# Mutating a nanobody against barrier-to-autointegration factor

The target was barrier-to-autointegration factor from Bdelloidea: MSSTTSQKFRDFTSEPLKDKQLNEVPGLGPKLASNLEQSGITKAYELLGIYLTLLKNKEYFELWIRDNAGANRHQAKQCADSIDAFCSQFL

The starting nanobody, numbered sequentially along its chain: DVQLVESGGGSVQAGGSLRLSCAASGRTSSIWHMAWFRQAPGKEREFVVAISWSSGDTSYADSVKGRFTISVDNAKDTVYLQMNSLKPEDTAVYYCAALVKLGGGGGAEFYWGLGTQVTVSS

The two are predicted to dock like this:
Amino acid sequence: MSSTTSQKFRDFTSEPLKDKQLNEVPGLGPKLASNLEQSGITKAYELLGIYLTLLKNKEYFELWIRDNAGANRHQAKQCADSIDAFCSQFL
Amino acid sequence: DVQLVESGGGSVQAGGSLRLSCAASGRTSSIWHMAWFRQAPGKEREFVVAISWSSGDTSYADSVKGRFTISVDNAKDTVYLQMNSLKPEDTAVYYCAALVKLGGGGGAEFYWGLGTQVTVSS
Repeated sequence: MSSTTSQKFRDFTSEPLKDKQLNEVPGLGPKLASNLEQSGITKAYELLGIYLTLLKNKEYFELWIRDNAGANRHQAKQCADSIDAFCSQFL
Repeated sequence: DVQLVESGGGSVQAGGSLRLSCAASGRTSSIWHMAWFRQAPGKEREFVVAISWSSGDTSYADSVKGRFTISVDNAKDTVYLQMNSLKPEDTAVYYCAALVKLGGGGGAEFYWGLGTQVTVSS
């Protein structure tokens, strides 16, 4: 885990989600965020909604992110890990 | 709506194989993913595997990786679960699930089959 990803991960998982944008989610860069926006997802809390719809299944969420955003396996894992850790901290 | 009918469950000795089928009908063009979940007595329902309806990409639970393989036949709107090297711990009711995309906002809803029993004896 890189120091940039580690800081972004720590920031994302240590505070309330509020209206955070997609680019604040670990693993989501501009291209992936743009892809999600084209499918109607603009906020981090909408990703949380997807994760909950998938019954908090981290591995299933990884598939969803690869499928819906075009993420590679590393990016999908980063995103899933951050959402899962957020849920463990606050849900 | 989407309707799902599972088949192929049964009893087998440890080390054996079974193949489950799940036939989808109804608004199958709205299906985004197909998945298998399982539930053993006294336990919560557990994710097994999902497959993207359009891309064929998959994700497996760690406990079944290398032993189970999901596949689709889009012409028949049917998914299969090939289960090899079965263990007593795989004993459960296996449920087929379809994740159907709702309009807008990335929302989705699961539709569930009634399940098929798989029993693996030692």

All structures and binding effects described here were computed, and none has been tested experimentally.

1. The first design combined Ala35Pro, Ser59Tyr and Gly106Leu. Ala35 had grazed target Tyr60, Ser59 had hydrogen-bonded to the target's Glu59 backbone and touched Leu63, and Gly106 had no lasting contact. Predicted affinity fell sharply. No reliable complex emerged; proline may have disturbed a strand, or tyrosine crowded the interface.

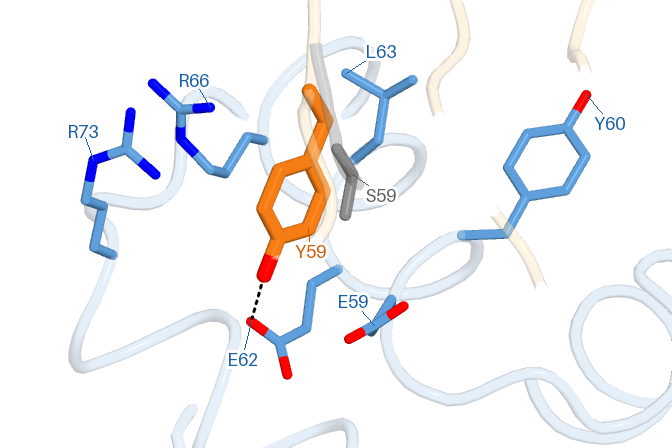
Binder Ser59Tyr near target Glu59, Leu63 and Arg66, with the old side chain gray, the new one orange and target residues blue. Only one of the repeated predictions is pictured each time, with dashes for its possible hydrogen bonds; the discussion ignores those that don't recur across predictions.

2. Ser55Ala and Leu99Gly altered light contacts, Ser55's with target Asp67 and Leu99's with target Thr53, Leu54 and Tyr60. The design ranked below the parent sequence. Ala55 still brushed Asp67, but Gly99 lost touch with the target, and its flexibility may have loosened CDR3.

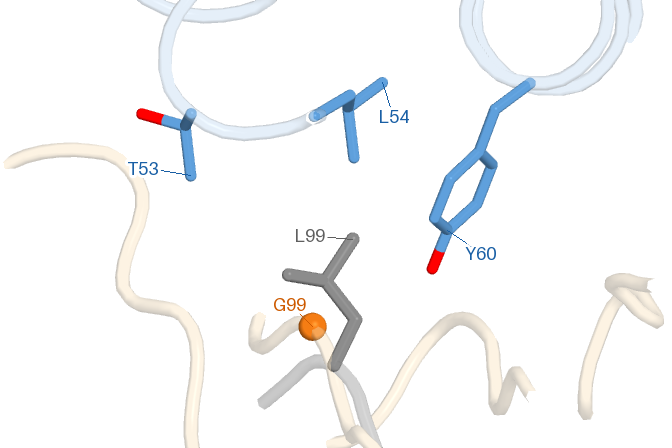
Leu99Gly beside target Thr53, Leu54 and Tyr60.

3. Ala50Ile, Ile51Val and Thr58Gln all fell in CDR2. Ala50 had rested against target Tyr60, Ile51 had skimmed Leu63, and Thr58's backbone had hydrogen-bonded to Arg66. This design ranked far lower. Its binding mode was uncertain, perhaps because isoleucine needed more room than Tyr60 allowed.

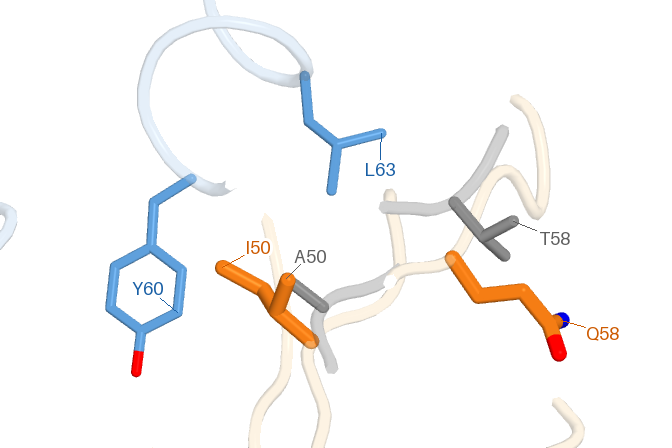
Ala50Ile and Thr58Gln with target Tyr60 and Leu63.

4. Asp57Glu was paired with Thr58His. Asp57 had touched target Leu63 and formed salt bridges with Arg66 and Arg73, beside Thr58's backbone bond to Arg66. Predicted affinity decreased. His58 kept that bond, but Glu57 held only Arg66, suggesting that the longer acid fitted the arginines less well.

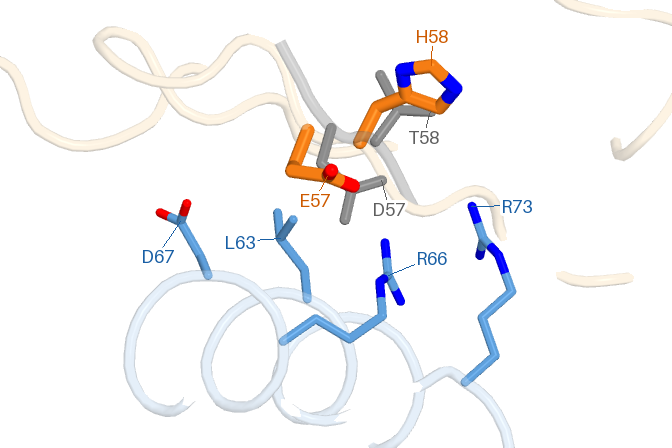
Asp57Glu and Thr58His with target Leu63, Arg66 and Arg73.

5. Ala50Leu and Ala108Val enlarged alanines that had lain against target Tyr60 and just within reach of Thr53, respectively. The pair was predicted to weaken binding severely. Again no dependable complex formed with a larger residue 50, hinting at tight space, although neither substitution there was tested alone.

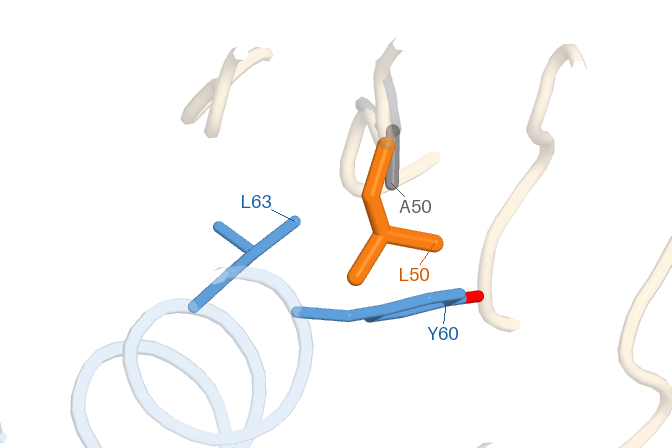
Ala50Leu, overlaid on the parent's pose, with target Tyr60 and Leu63.

6. Next came Ser52Tyr, Gly105Pro and Gly106Tyr. Ser52 had hydrogen-bonded to target Asp67, while neither CDR3 glycine had a persistent partner. The design scored far below the parent sequence. It could not be placed with confidence, so crowding at Asp67 and a stiffened loop remained only possibilities.

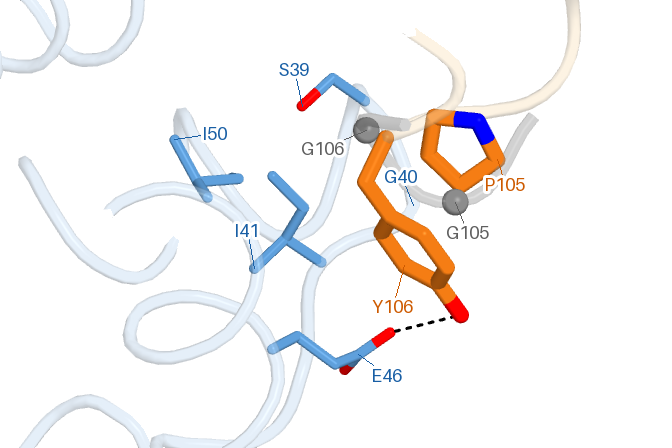
Gly105Pro and Gly106Tyr near target Ser39, Ile41, Glu46 and Ile50.

7. Ile51Gln, Ser52Lys and Gly106Leu replaced the isoleucine skimming target Leu63, the serine bonded to Asp67 and an unengaged glycine. Predicted affinity was lower. Lys52 formed a salt bridge with target Asp67 and Leu106 reached Ile41, Glu46 and Ile50, but binder His33 lost target Trp64. That loss, or a polar Gln51 in the nanobody's core, may have outweighed the gains.

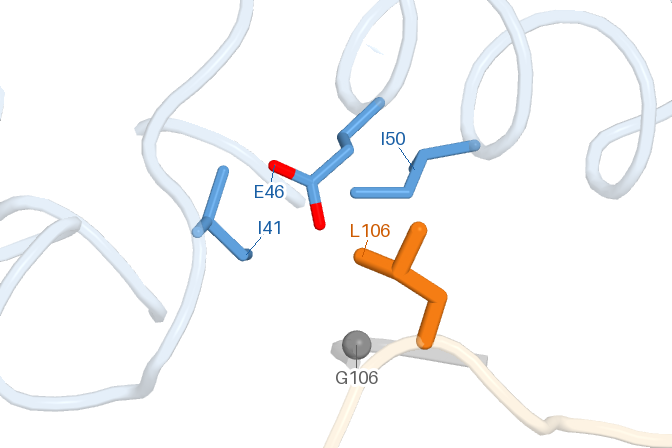
Gly106Leu with target Ile41, Glu46 and Ile50.

8. His33Leu accompanied Asp57Glu. His33 had hydrogen-bonded to target Tyr60 and Asp67 and leaned on Tyr60 and Trp64; Asp57 had bridged Arg66 and Arg73. Predicted affinity dropped steeply. The model found no convincing arrangement, possibly because leucine lacked a flat ring to set against the target's aromatics.

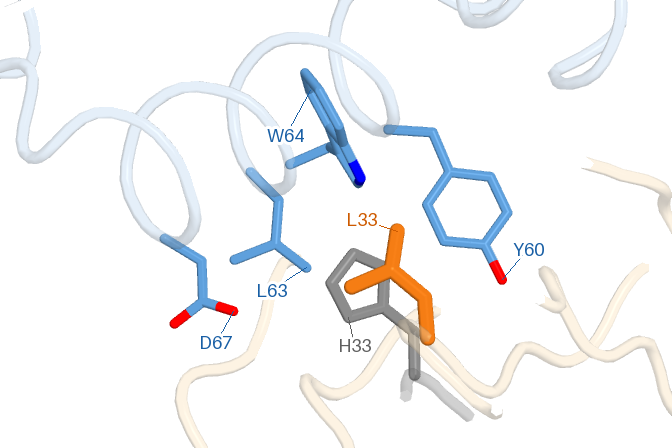
His33Leu among target Tyr60, Leu63, Trp64 and Asp67.

9. Trp32Tyr changed a ring lying against target Trp64 and Asn68, and Gly105Ser a residue without stable contacts. The ranking was essentially unchanged, and the parent sequence was kept. Tyr32 gave up Trp64 but hydrogen-bonded to Asn68, while binder His33 gained target Leu63, apparently an even trade. Ser105 stayed unengaged.

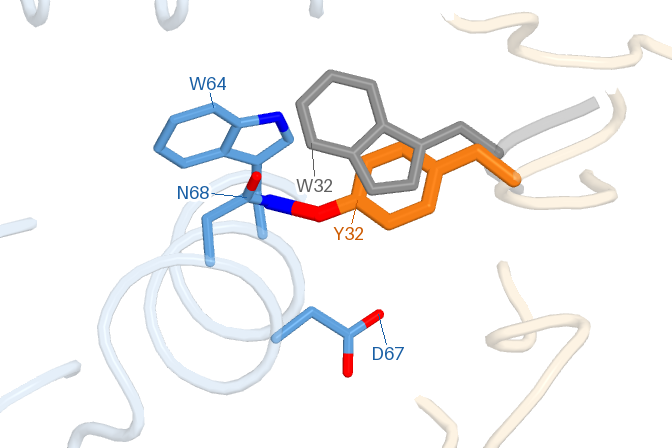
Trp32Tyr with target Trp64, Asp67 and Asn68.

10. Asp57Phe, Leu99Phe and Phe110Gln were introduced together. Asp57 had paired with the target arginines, Leu99 had grazed Thr53, Leu54 and Tyr60, and Phe110 had covered Leu54, Leu55 and Tyr60. The design ranked lower. Phe57 lay against target Arg66 and Asp67, Phe99 met Leu54 and Tyr60, and Gln110 hydrogen-bonded to Thr53's backbone. A nonpolar ring probably suited the charged patch poorly.

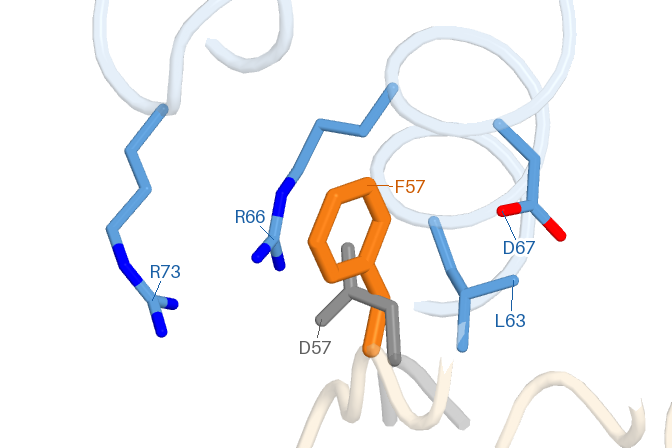
Asp57Phe with target Leu63, Arg66, Asp67 and Arg73.

11. Ser59Ile, Gly105Phe and Ala108Ser replaced the serine bonded to the target's Glu59 backbone, a free glycine and the alanine near Thr53. They were predicted to weaken binding. Ile59 touched target Glu59 and Leu63 without the hydrogen bond, and the glancing contacts of Phe105 and Ser108 probably offered little compensation.

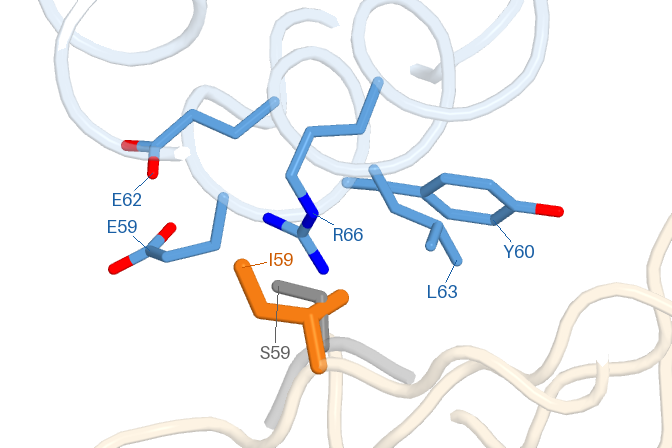
Ser59Ile with target Glu59, Leu63 and Arg66.

12. This design carried Ile51Phe, Ser52Thr and Gly105Lys. Ile51 had brushed target Leu63, Ser52 had bonded to Asp67, and Gly105 had no regular partner. It scored below the parent sequence. Phe51 and Thr52 preserved those interactions and Lys105 reached target Gly40, so the contacts did not explain the decline.

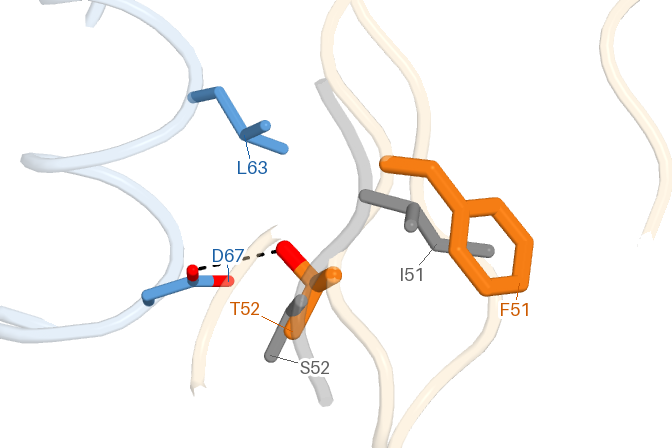
Ile51Phe and Ser52Thr with target Leu63 and Asp67.

13. His33Phe, Gly106Val and Phe110Gln changed the histidine engaging target Tyr60, Trp64 and Asp67, a free glycine, and the ring covering Leu54, Leu55 and Tyr60. Predicted affinity increased, and this became the parent sequence. Phe33 nestled among target Tyr60, Leu63, Trp64 and Asp67, Val106 reached Ile41, Glu46 and Ile50, and Gln110 made only faint contact. Better hydrophobic burial plausibly outweighed the lost histidine hydrogen bonds, though no mutation was isolated.

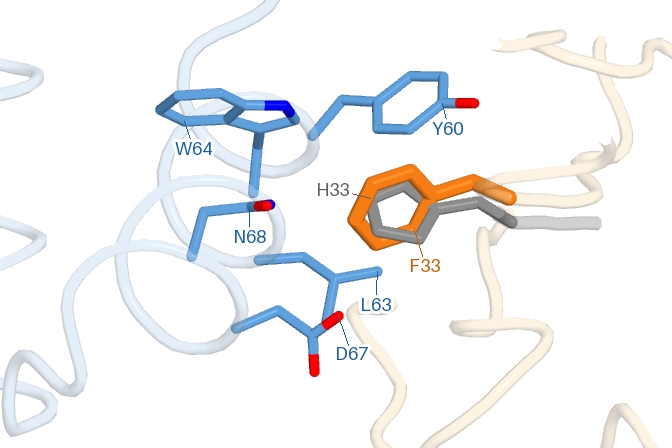
His33Phe among target Tyr60, Leu63, Trp64 and Asp67.

14. Trp32Ile and Ser52Lys replaced the ring against target Trp64 and Asn68 and the hydroxyl bonded to Asp67. Predicted affinity decreased. Lys52 formed a salt bridge with Asp67, but Ile32 disengaged, the nanobody shifted, and its Phe33 lost target Trp64 and Asp67. Aromatic contact at position 32 may have helped hold the orientation.

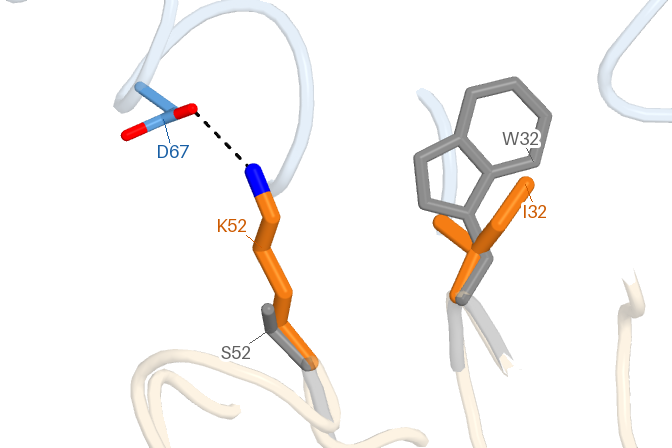
Trp32Ile and Ser52Lys near target Asp67, with the parent overlaid on the new pose.

15. Phe33Trp came with Thr58Ile and Ala108Leu. Phe33 had sat among target Tyr60, Leu63, Trp64 and Asp67, Thr58's backbone had bonded to Arg66, and Ala108 had grazed Thr53. The design ranked much lower. In a shifted pose, Ile58 kept its bond, while Trp33 hydrogen-bonded to target Asp67 but left Tyr60 and Trp64, and Leu108 met Leu54, Leu55 and Tyr60. Either enlarged side chain may have displaced the nanobody.

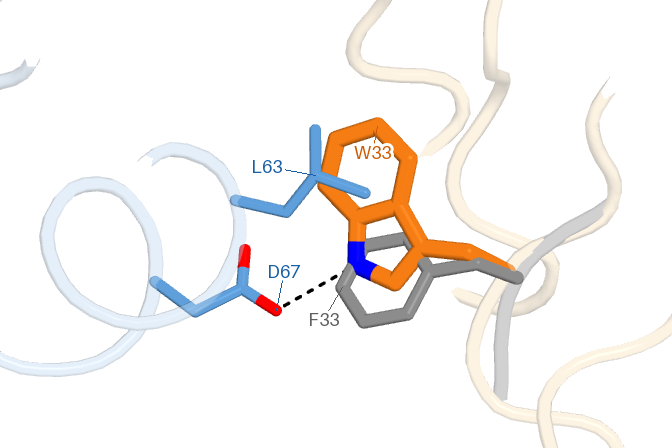
Phe33Trp with target Leu63 and Asp67, with the parent overlaid on the new pose.

16. Asp57Asn and Val106Phe altered the acid bridging target Arg66 and Arg73 and the valine against Ile41, Glu46 and Ile50. Predicted affinity was higher, and both were carried forward. Asn57 touched target Arg66 and hydrogen-bonded to Asp67, while Phe106 had no stable partner. Binder Trp32 and Phe33 gained target Leu54 but lost Asn68 and Asp67, respectively. The contacts gave no clear explanation, but the salt bridges appeared dispensable.

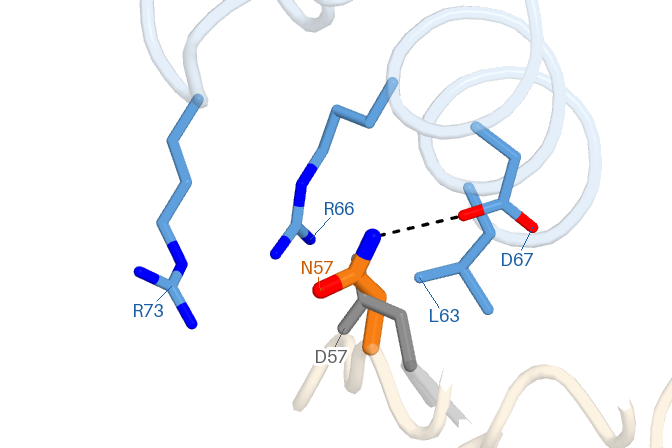
Asp57Asn with target Arg66, Asp67 and Arg73.

17. Asn57Asp was combined with Leu99Asn and Gly107Val. In the parent sequence, Asn57 had engaged target Arg66 and Asp67, Leu99 had rested on Leu54, Leu55 and Tyr60, and Gly107 had skimmed Thr53. The design ranked higher and became the new parent. Asp57 recovered both salt bridges, Asn99 hydrogen-bonded to target Tyr60, and Val107 settled against Thr53. Binder Trp32 and Phe33 moved from target Leu54 back toward Asp67 and Asn68. Any of these changes could have contributed.

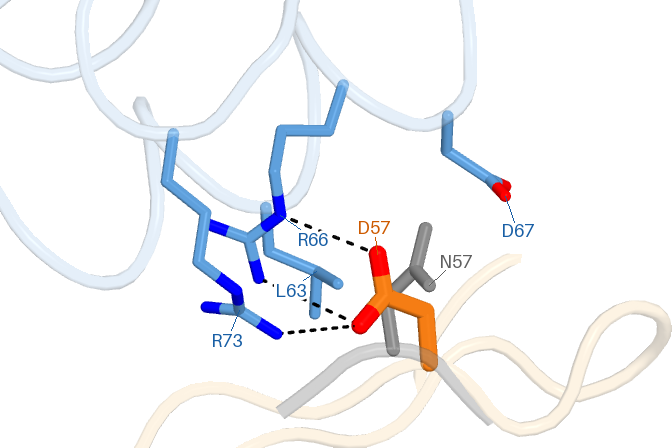
Asn57Asp with target Leu63, Arg66 and Arg73.

18. Asp57Glu, Thr58Val and Ser59Ile changed consecutive CDR2 residues. Asp57 had bridged target Arg66 and Arg73, Thr58's backbone had bonded to Arg66, and Ser59 had bonded to Arg66 and the Glu59 backbone. Predicted affinity was far lower. Glu57 retained only Arg66, Val58 lost its bond, and Ile59 lay against target Glu59, Glu62 and Leu63 without hydrogen bonding. Dismantling this polar network was the likely cost.

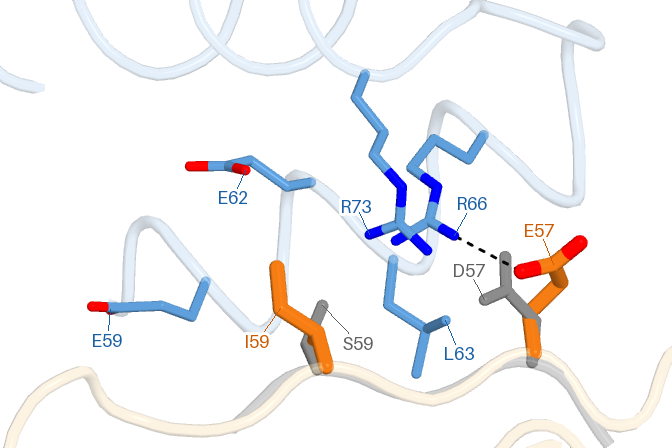
Asp57Glu and Ser59Ile with target Glu59, Glu62, Leu63, Arg66 and Arg73.

Design 17 was the best overall and ranked far above the start, with a confidently predicted interface. It carried His33Phe, Leu99Asn, Gly106Phe, Gly107Val and Phe110Gln: DVQLVESGGGSVQAGGSLRLSCAASGRTSSIWFMAWFRQAPGKEREFVVAISWSSGDTSYADSVKGRFTISVDNAKDTVYLQMNSLKPEDTAVYYCAANVKLGGGFVAEQYWGLGTQVTVSS

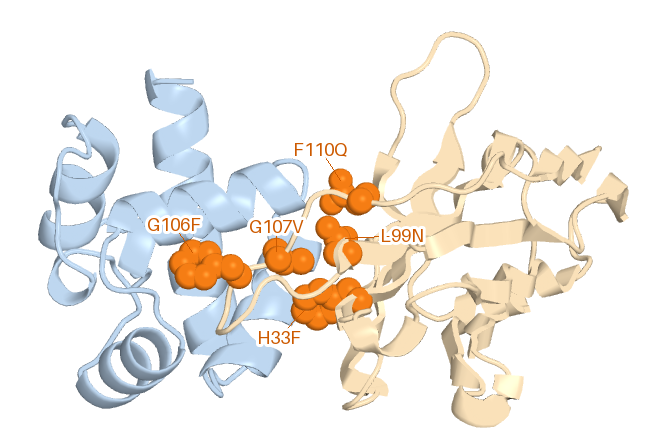
The final complex, with the target pale blue, the binder pale orange and side chains that differ from the start as orange spheres.

The predictions favored an aromatic surface against the target helix bearing Tyr60, Leu63 and Trp64. Binder position 33 did best as phenylalanine, position 32 accepted tryptophan or tyrosine, and framework Phe37, Phe47 and Trp112 covered target Leu55 and Tyr60 between them. Beside these, the models preferred small side chains in CDR2: Ala50 against target Tyr60, Ser52 toward Asp67, Asp57 toward Arg66 and Arg73 (asparagine was also tolerated), and Thr58 and Ser59 hydrogen-bonding around Arg66 and Glu59. In CDR3, the favored combination set polar Asn99 and Gln110 toward target Tyr60 and the Thr53 backbone, with hydrophobic Phe106 near Ile41 and Val107 against Thr53.

The predictions argued against enlarging binder positions 50, 52 or 59, glutamate or phenylalanine at 57, leucine or tryptophan at 33, and isoleucine at 32. Because mutations always came in groups, these preferences are inferences from combinations.